# Mutating an antibody against an alphaproteobacterial DNA-binding protein

A lone tryptophan, followed closely by a pair of histidines, sits on a helix of the target, a DNA-binding protein from Alphaproteobacteria. The binder is an antibody Fv, numbered sequentially along each chain. All structures and outcomes here come from computation, and none has been measured.

Target sequence: MLSKPFMTTQEIAELLKVREPTVRSWIHHQELRAIRLGREFRVAVKDLEAFVNEHATRAPSSGRETKDG

Starting design: VH: DVKLQESGGGLVQPGGSLKLSCAASGFTVSSHSMSWVRQTPEKRLEWVAYITRGRGNTYYPDTVKGRFTISRDNAKNTLYLQMNSLKEDTAMYYCARGGDNLENPLLLAVWGAGTTVTVSS VL: DIQMTQSPSSLSASLGGKVTITCKASQDIFKELAWYQHKPGKGPRLLIHYADELEPGIPSRFSGSGSGRDYSFSISNLEPEDIATYYCLQIFNPYTFGGGTKLEIK

Each mutant is made from, and compared with, the best design so far, called the baseline.

## Heavy-chain Leu102 to Ile

What follows from changing heavy-chain Leu102 to Ile in CDR-H3?

Prediction: The mutant scores level with the starting design, which remains the baseline. The mutation moves a hydrophobic branch nearer the backbone, but neither design can be placed reliably on the target, so there are no contacts to compare.

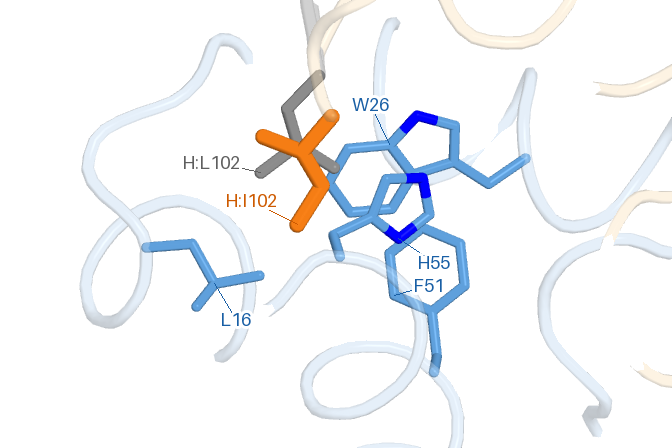
Heavy-chain Leu102 to Ile, with the old side chain gray, the new one orange, and target Leu16, Trp26, Phe51 and His55 blue. Dashes in these pictures mark polar contacts in a single prediction; some don't hold up in repeat predictions, and the text doesn't count them.

## Heavy-chain Tyr50 to Lys

How does heavy-chain Tyr50 to Lys, in CDR-H2, fare?

Prediction: It far outperforms the baseline in silico and is carried forward. With tyrosine there is no dependable binding arrangement. Lysine hydrogen-bonds to target His29 and forms a salt bridge with target Glu31. A flexible, positively charged side chain plausibly suits this polar, acidic spot better than a bulky ring.

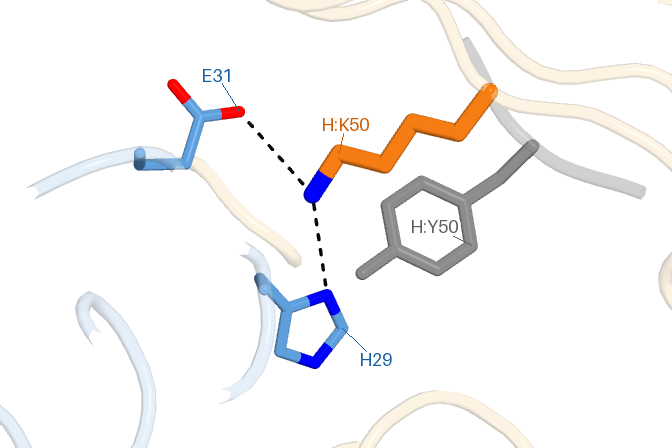
Heavy-chain Tyr50 to Lys beside target His29 and Glu31.

## Heavy-chain Pro105 to Asn

What does heavy-chain Pro105 to Asn do in CDR-H3?

Prediction: The mutation is predicted to strengthen binding and joins the baseline. Proline only grazes target Trp26 and His55, whereas asparagine hydrogen-bonds to that histidine. The amide's new bond may outweigh the loss of one between heavy-chain Arg55 and the backbone of target Glu31.

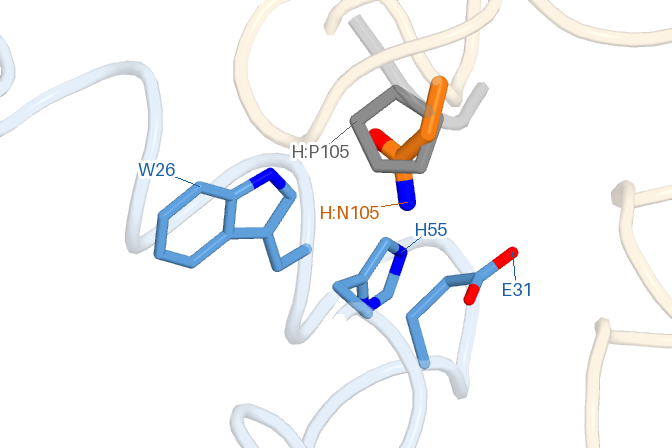
Heavy-chain Pro105 to Asn with target Trp26, Glu31 and His55.

## Light-chain Phe92 to Trp

Does light-chain Phe92 to Trp, in CDR-L3, make a difference?

Prediction: It is predicted to be tolerated, without gain, so phenylalanine stays. Both rings lie against target Pro21, Arg24 and His28, and tryptophan also reaches Ser25. Light-chain Glu32 gains a hydrogen bond to the backbone of target Thr22, while light-chain Tyr50 loses one to target Arg19. The smaller ring seems to cover this helix well enough.

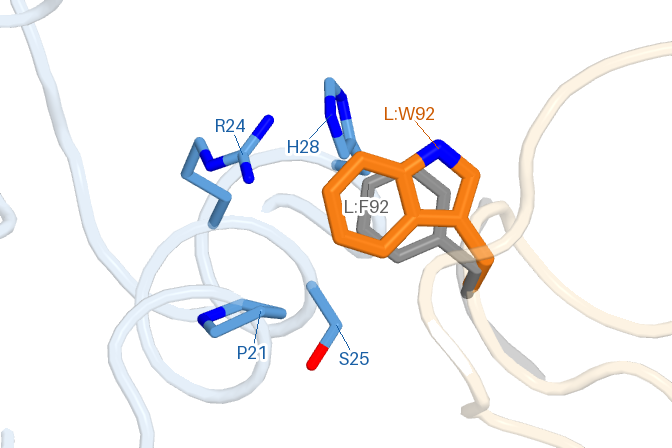
Light-chain Phe92 to Trp against target Pro21, Arg24, Ser25 and His28.

## Heavy-chain Leu106 to Pro

What is the effect of heavy-chain Leu106 to Pro in CDR-H3?

Prediction: Proline is predicted to destabilize the complex, and leucine is retained. Leucine nestles against target Ser25, Trp26, His29 and Glu31; proline keeps only His29. The binder shifts, gaining hydrogen bonds elsewhere but losing light-chain contacts with target Thr22 and His29. Proline probably fills this space poorly, and its rigid backbone may also reshape the loop.

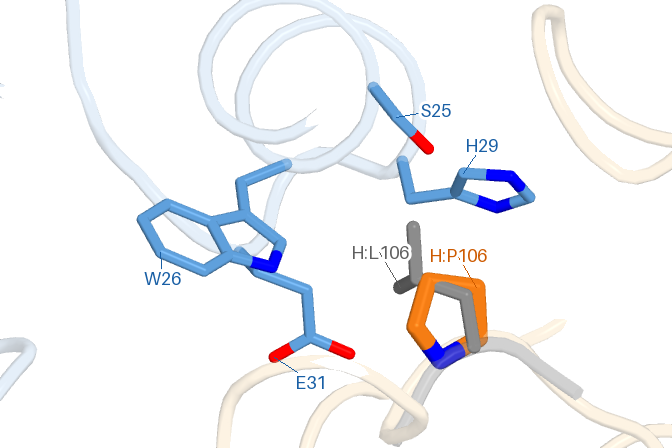
Heavy-chain Leu106 to Pro among target Ser25, Trp26, His29 and Glu31.

## Heavy-chain Lys50 to Arg

How does the design respond to heavy-chain Lys50 to Arg in CDR-H2?

Prediction: This mutant scores below the baseline, so lysine stays. Arginine preserves the salt bridge to target Glu31 but loses the packing against it and the hydrogen bond to target His29. Gains elsewhere, including a salt bridge from heavy-chain Glu103 to target Arg19, do not compensate. Charge alone appears insufficient, and lysine's compact tip may fit better than arginine's broad one.

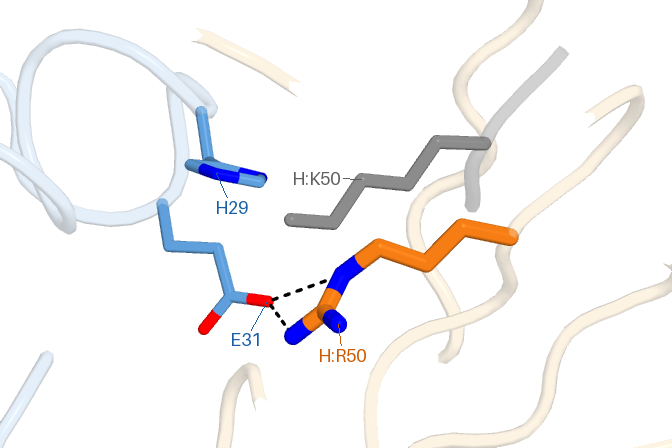
Heavy-chain Lys50 to Arg near target His29 and Glu31.

## Heavy-chain Ser30 to Tyr

What comes of heavy-chain Ser30 to Tyr in CDR-H1?

Prediction: Modelled binding is essentially unchanged, and the baseline stands. Neither residue keeps a lasting contact with the target, which likely explains why the added ring brings nothing.

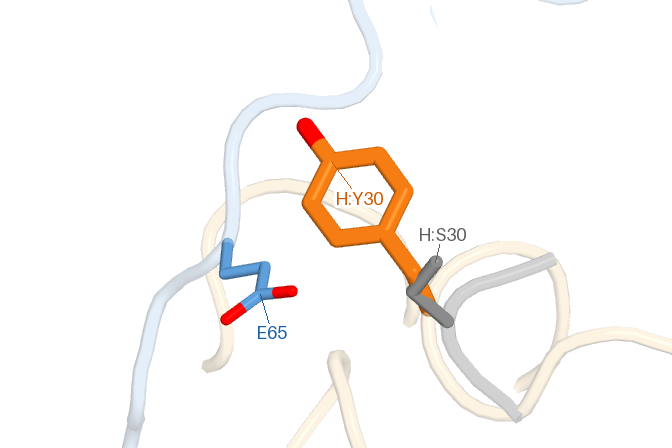
Heavy-chain Ser30 to Tyr, shown with target Glu65.

## Heavy-chain Tyr59 to Val

Where does heavy-chain Tyr59 to Val, in CDR-H2, leave the design?

Prediction: The mutant scores about even with the baseline and is not adopted. Valine rests against target Gln30 as tyrosine does, and heavy-chain Asn57 gains a hydrogen bond to that glutamine's backbone. The ring seems dispensable in this setting.

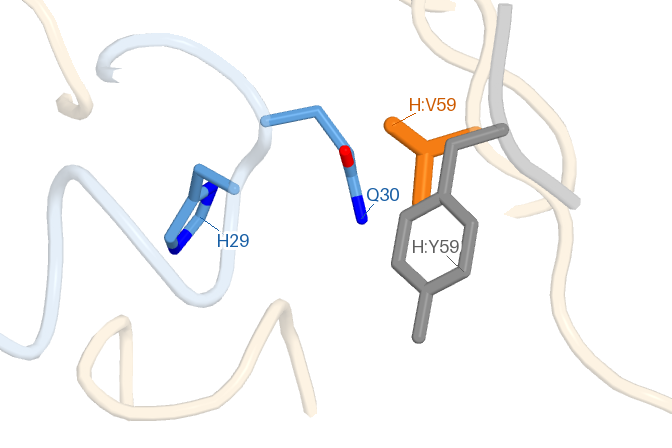
Heavy-chain Tyr59 to Val near target His29 and Gln30, with the old binder overlaid on the new pose.

## Heavy-chain Gly54 to Glu

What happens when CDR-H2 carries heavy-chain Gly54 to Glu?

Prediction: The mutation is predicted to be neutral, so glycine remains. Either residue merely brushes target Glu54, perhaps too lightly for the added negative charge to matter. A new hydrogen bond from light-chain Glu32 to the backbone of target Thr22 brings no evident benefit.

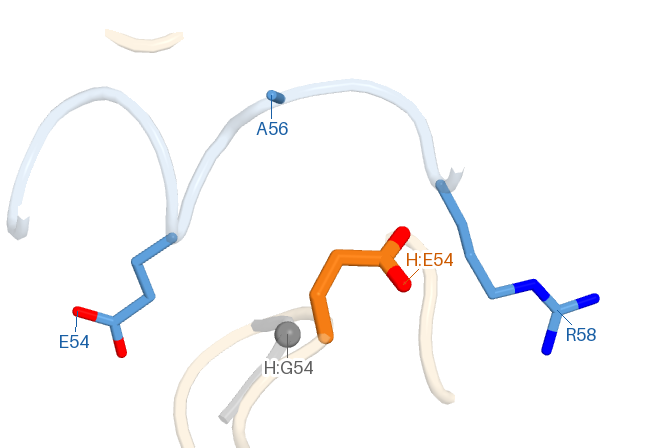
Heavy-chain Gly54 to Glu with target Glu54, Ala56 and Arg58, the old binder superimposed on the new pose.

## Light-chain Phe92 to Ile

How does light-chain Phe92 to Ile, in CDR-L3, compare?

Prediction: It is predicted to weaken binding greatly and is discarded. Phenylalanine's packing against target Pro21, Arg24 and His28 gives way to glancing contacts with Pro21, Ser25, His28 and His29. New interactions between heavy-chain Tyr59 and target His29 do not rescue it. Since tryptophan is tolerated, this helix face seems to favor a broad aromatic ring over a branched aliphatic group.

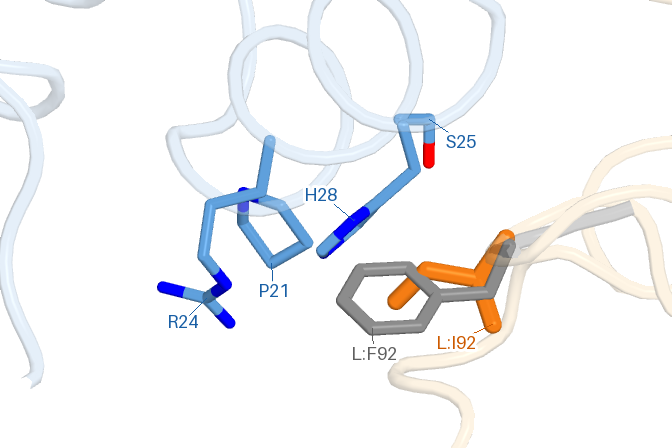
Light-chain Phe92 to Ile beside target Pro21, Arg24, Ser25 and His28.

## Heavy-chain Arg53 to Pro

What results from heavy-chain Arg53 to Pro in CDR-H2?

Prediction: Proline is predicted to be advantageous, and this mutant becomes the baseline. Arginine leans on target Glu54 and His55 and hydrogen-bonds to the Glu54 backbone, but lies near positively charged target Arg58. Proline keeps the His55 packing. The binder shifts, light-chain Glu32 replaces Phe92 against target Pro21, and light-chain Tyr50 loses its hydrogen bond to target Arg19. Relief of charge repulsion or a stiffer loop could explain the gain.

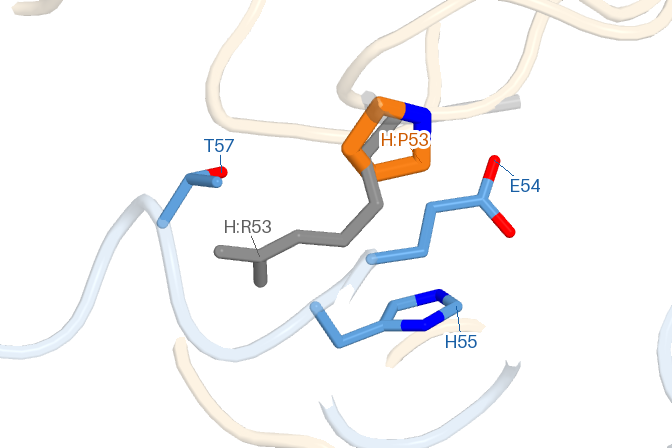
Heavy-chain Arg53 to Pro with target Glu54, His55 and Thr57, the old binder overlaid on the new pose.

## Heavy-chain His32 to Phe, Leu102 to Ile and Asn105 to Pro

What if heavy-chain His32 to Phe in CDR-H1 accompanies Leu102 to Ile and Asn105 to Pro in CDR-H3?

Prediction: The combination scores far below the baseline and is dropped. Phenylalanine touches target Arg58 as histidine does. Isoleucine retains target Trp26 and Phe51 but trades His55 for Val52. Heavy-chain Asn105 by now hydrogen-bonds to target Trp26, Glu31 and His55, while proline offers only packing against Trp26 and His55. Those lost bonds are a plausible cause, given the earlier result at this position, but this mutant cannot separate the three effects.

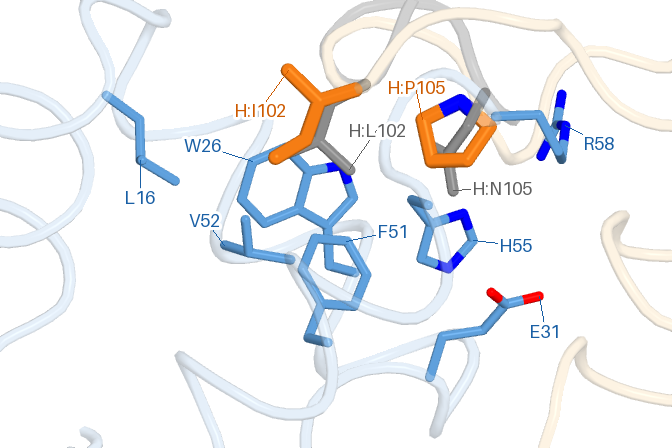
Heavy-chain Leu102 to Ile and Asn105 to Pro amid target residues including Trp26, Glu31, Phe51, Val52 and His55.

## Heavy-chain Leu102 to Ile on the current baseline

What does heavy-chain Leu102 to Ile do alone in the present CDR-H3?

Prediction: It performs on a par with the baseline in silico, and leucine stays. Both isomers sit against target Trp26, Phe51 and His55, with isoleucine adding Val52. This largely hydrophobic patch apparently accepts either, so the preceding loss more likely stems from the other mutations or their combination.

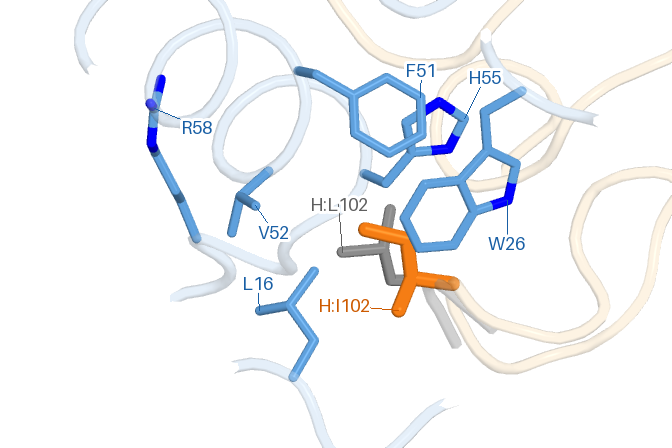
Heavy-chain Leu102 to Ile with target Leu16, Trp26, Phe51, Val52, His55 and Arg58.

## Heavy-chain His32 to Tyr with light-chain Glu32 to Gln and Asn93 to Thr

How do heavy-chain His32 to Tyr (CDR-H1), light-chain Glu32 to Gln (CDR-L1) and light-chain Asn93 to Thr (CDR-L3) fare together?

Prediction: They are predicted to stabilize the complex, and all three are kept. Tyrosine gives up histidine's contact with target Arg58, while neighboring heavy-chain Ser31 gains a hydrogen bond to the backbone of target Ala59. Glutamine stays against target Pro21 but lacks glutamate's hydrogen bond to Thr22. Threonine keeps the contact with target His28, and its backbone hydrogen-bonds to His29 in place of the backbone of light-chain Pro94. These mixed exchanges do not clearly explain the gain, and no single mutation can be credited.

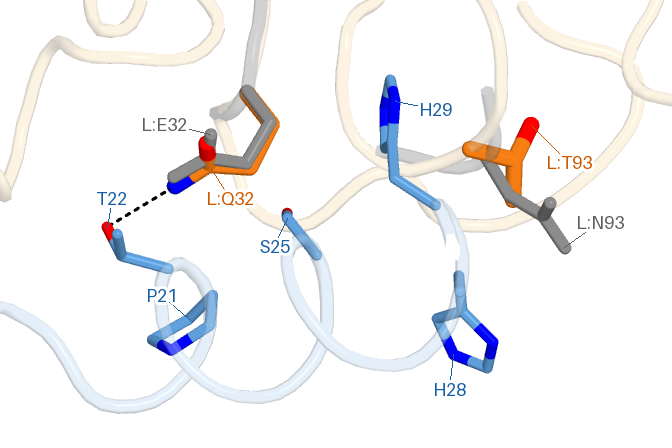
Light-chain Glu32 to Gln and Asn93 to Thr along target Pro21, Thr22, Ser25, His28 and His29.

## Heavy-chain Thr52 to Tyr and Leu102 to Phe with light-chain Tyr50 to Phe

What is the joint effect of heavy-chain Thr52 to Tyr (CDR-H2), heavy-chain Leu102 to Phe (CDR-H3) and light-chain Tyr50 to Phe (CDR-L2)?

Prediction: The mutant underperforms in silico, leaving the baseline in place. Heavy-chain Tyr52 still contacts target Glu31 and adds a hydrogen bond to the His29 backbone. Heavy-chain Phe102 adds target Val52 to leucine's partners, and light-chain Phe50 stays against target Arg19. However, heavy-chain Lys50 loses its salt bridge to target Glu31, and heavy-chain Ser31 and Tyr59 lose hydrogen bonds to the target backbone. Added bulk may disturb these polar contacts, though which mutation is responsible is unresolved.

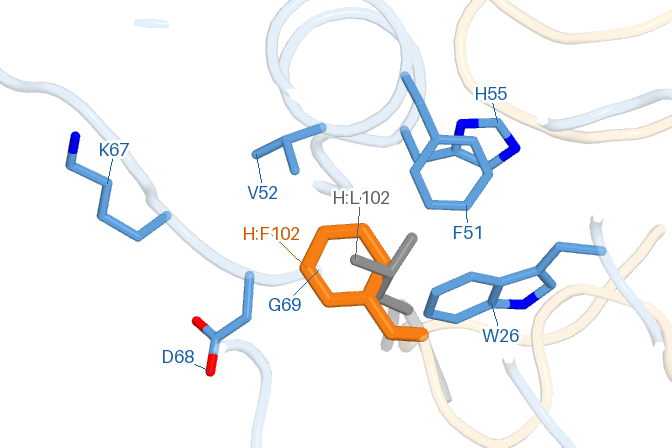
Heavy-chain Leu102 to Phe with target residues including Trp26, Phe51, Val52 and His55.

## The resulting design

The overall best design scores far above the start. It carries heavy-chain His32 to Tyr, Tyr50 to Lys, Arg53 to Pro and Pro105 to Asn, plus light-chain Glu32 to Gln and Asn93 to Thr.

Final design: VH: DVKLQESGGGLVQPGGSLKLSCAASGFTVSSYSMSWVRQTPEKRLEWVAKITPGRGNTYYPDTVKGRFTISRDNAKNTLYLQMNSLKEDTAMYYCARGGDNLENNLLLAVWGAGTTVTVSS VL: DIQMTQSPSSLSASLGGKVTITCKASQDIFKQLAWYQHKPGKGPRLLIHYADELEPGIPSRFSGSGSGRDYSFSISNLEPEDIATYYCLQIFTPYTFGGGTKLEIK

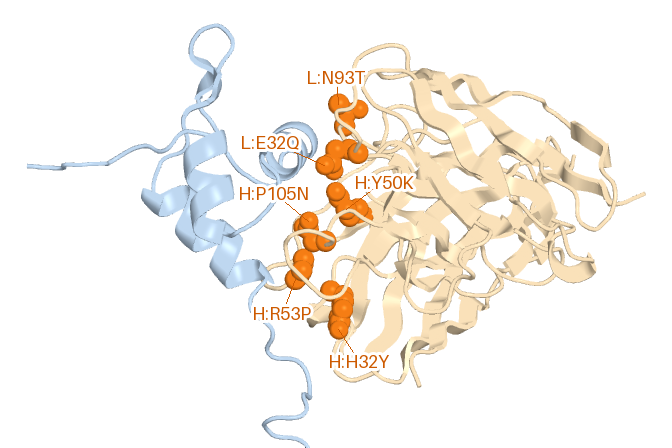
The whole final complex, with the target pale blue, the binder pale orange and side chains that differ from the start as orange spheres.

## What this target wants from a binder

The predictions favor well-fitted polar groups around target Trp26, His29, Glu31 and His55: lysine at heavy-chain position 50 to link His29 and Glu31, and asparagine at heavy-chain 105 to supply hydrogen bonds. Beside them they favor hydrophobic packing, with leucine at heavy-chain 106, leucine or isoleucine at heavy-chain 102, and an aromatic ring at light-chain 92 against target Arg24 and His28. Proline is preferred to arginine at heavy-chain 53. Heavy-chain Tyr32 with light-chain Gln32 and Thr93 is supported only as a set.

The mutations tried at heavy-chain 30, 54 and 59 make little computed difference. The predictions argue against tyrosine or arginine at heavy-chain 50, proline at heavy-chain 105 or 106, isoleucine at light-chain 92, and combinations that break the salt bridge to target Glu31.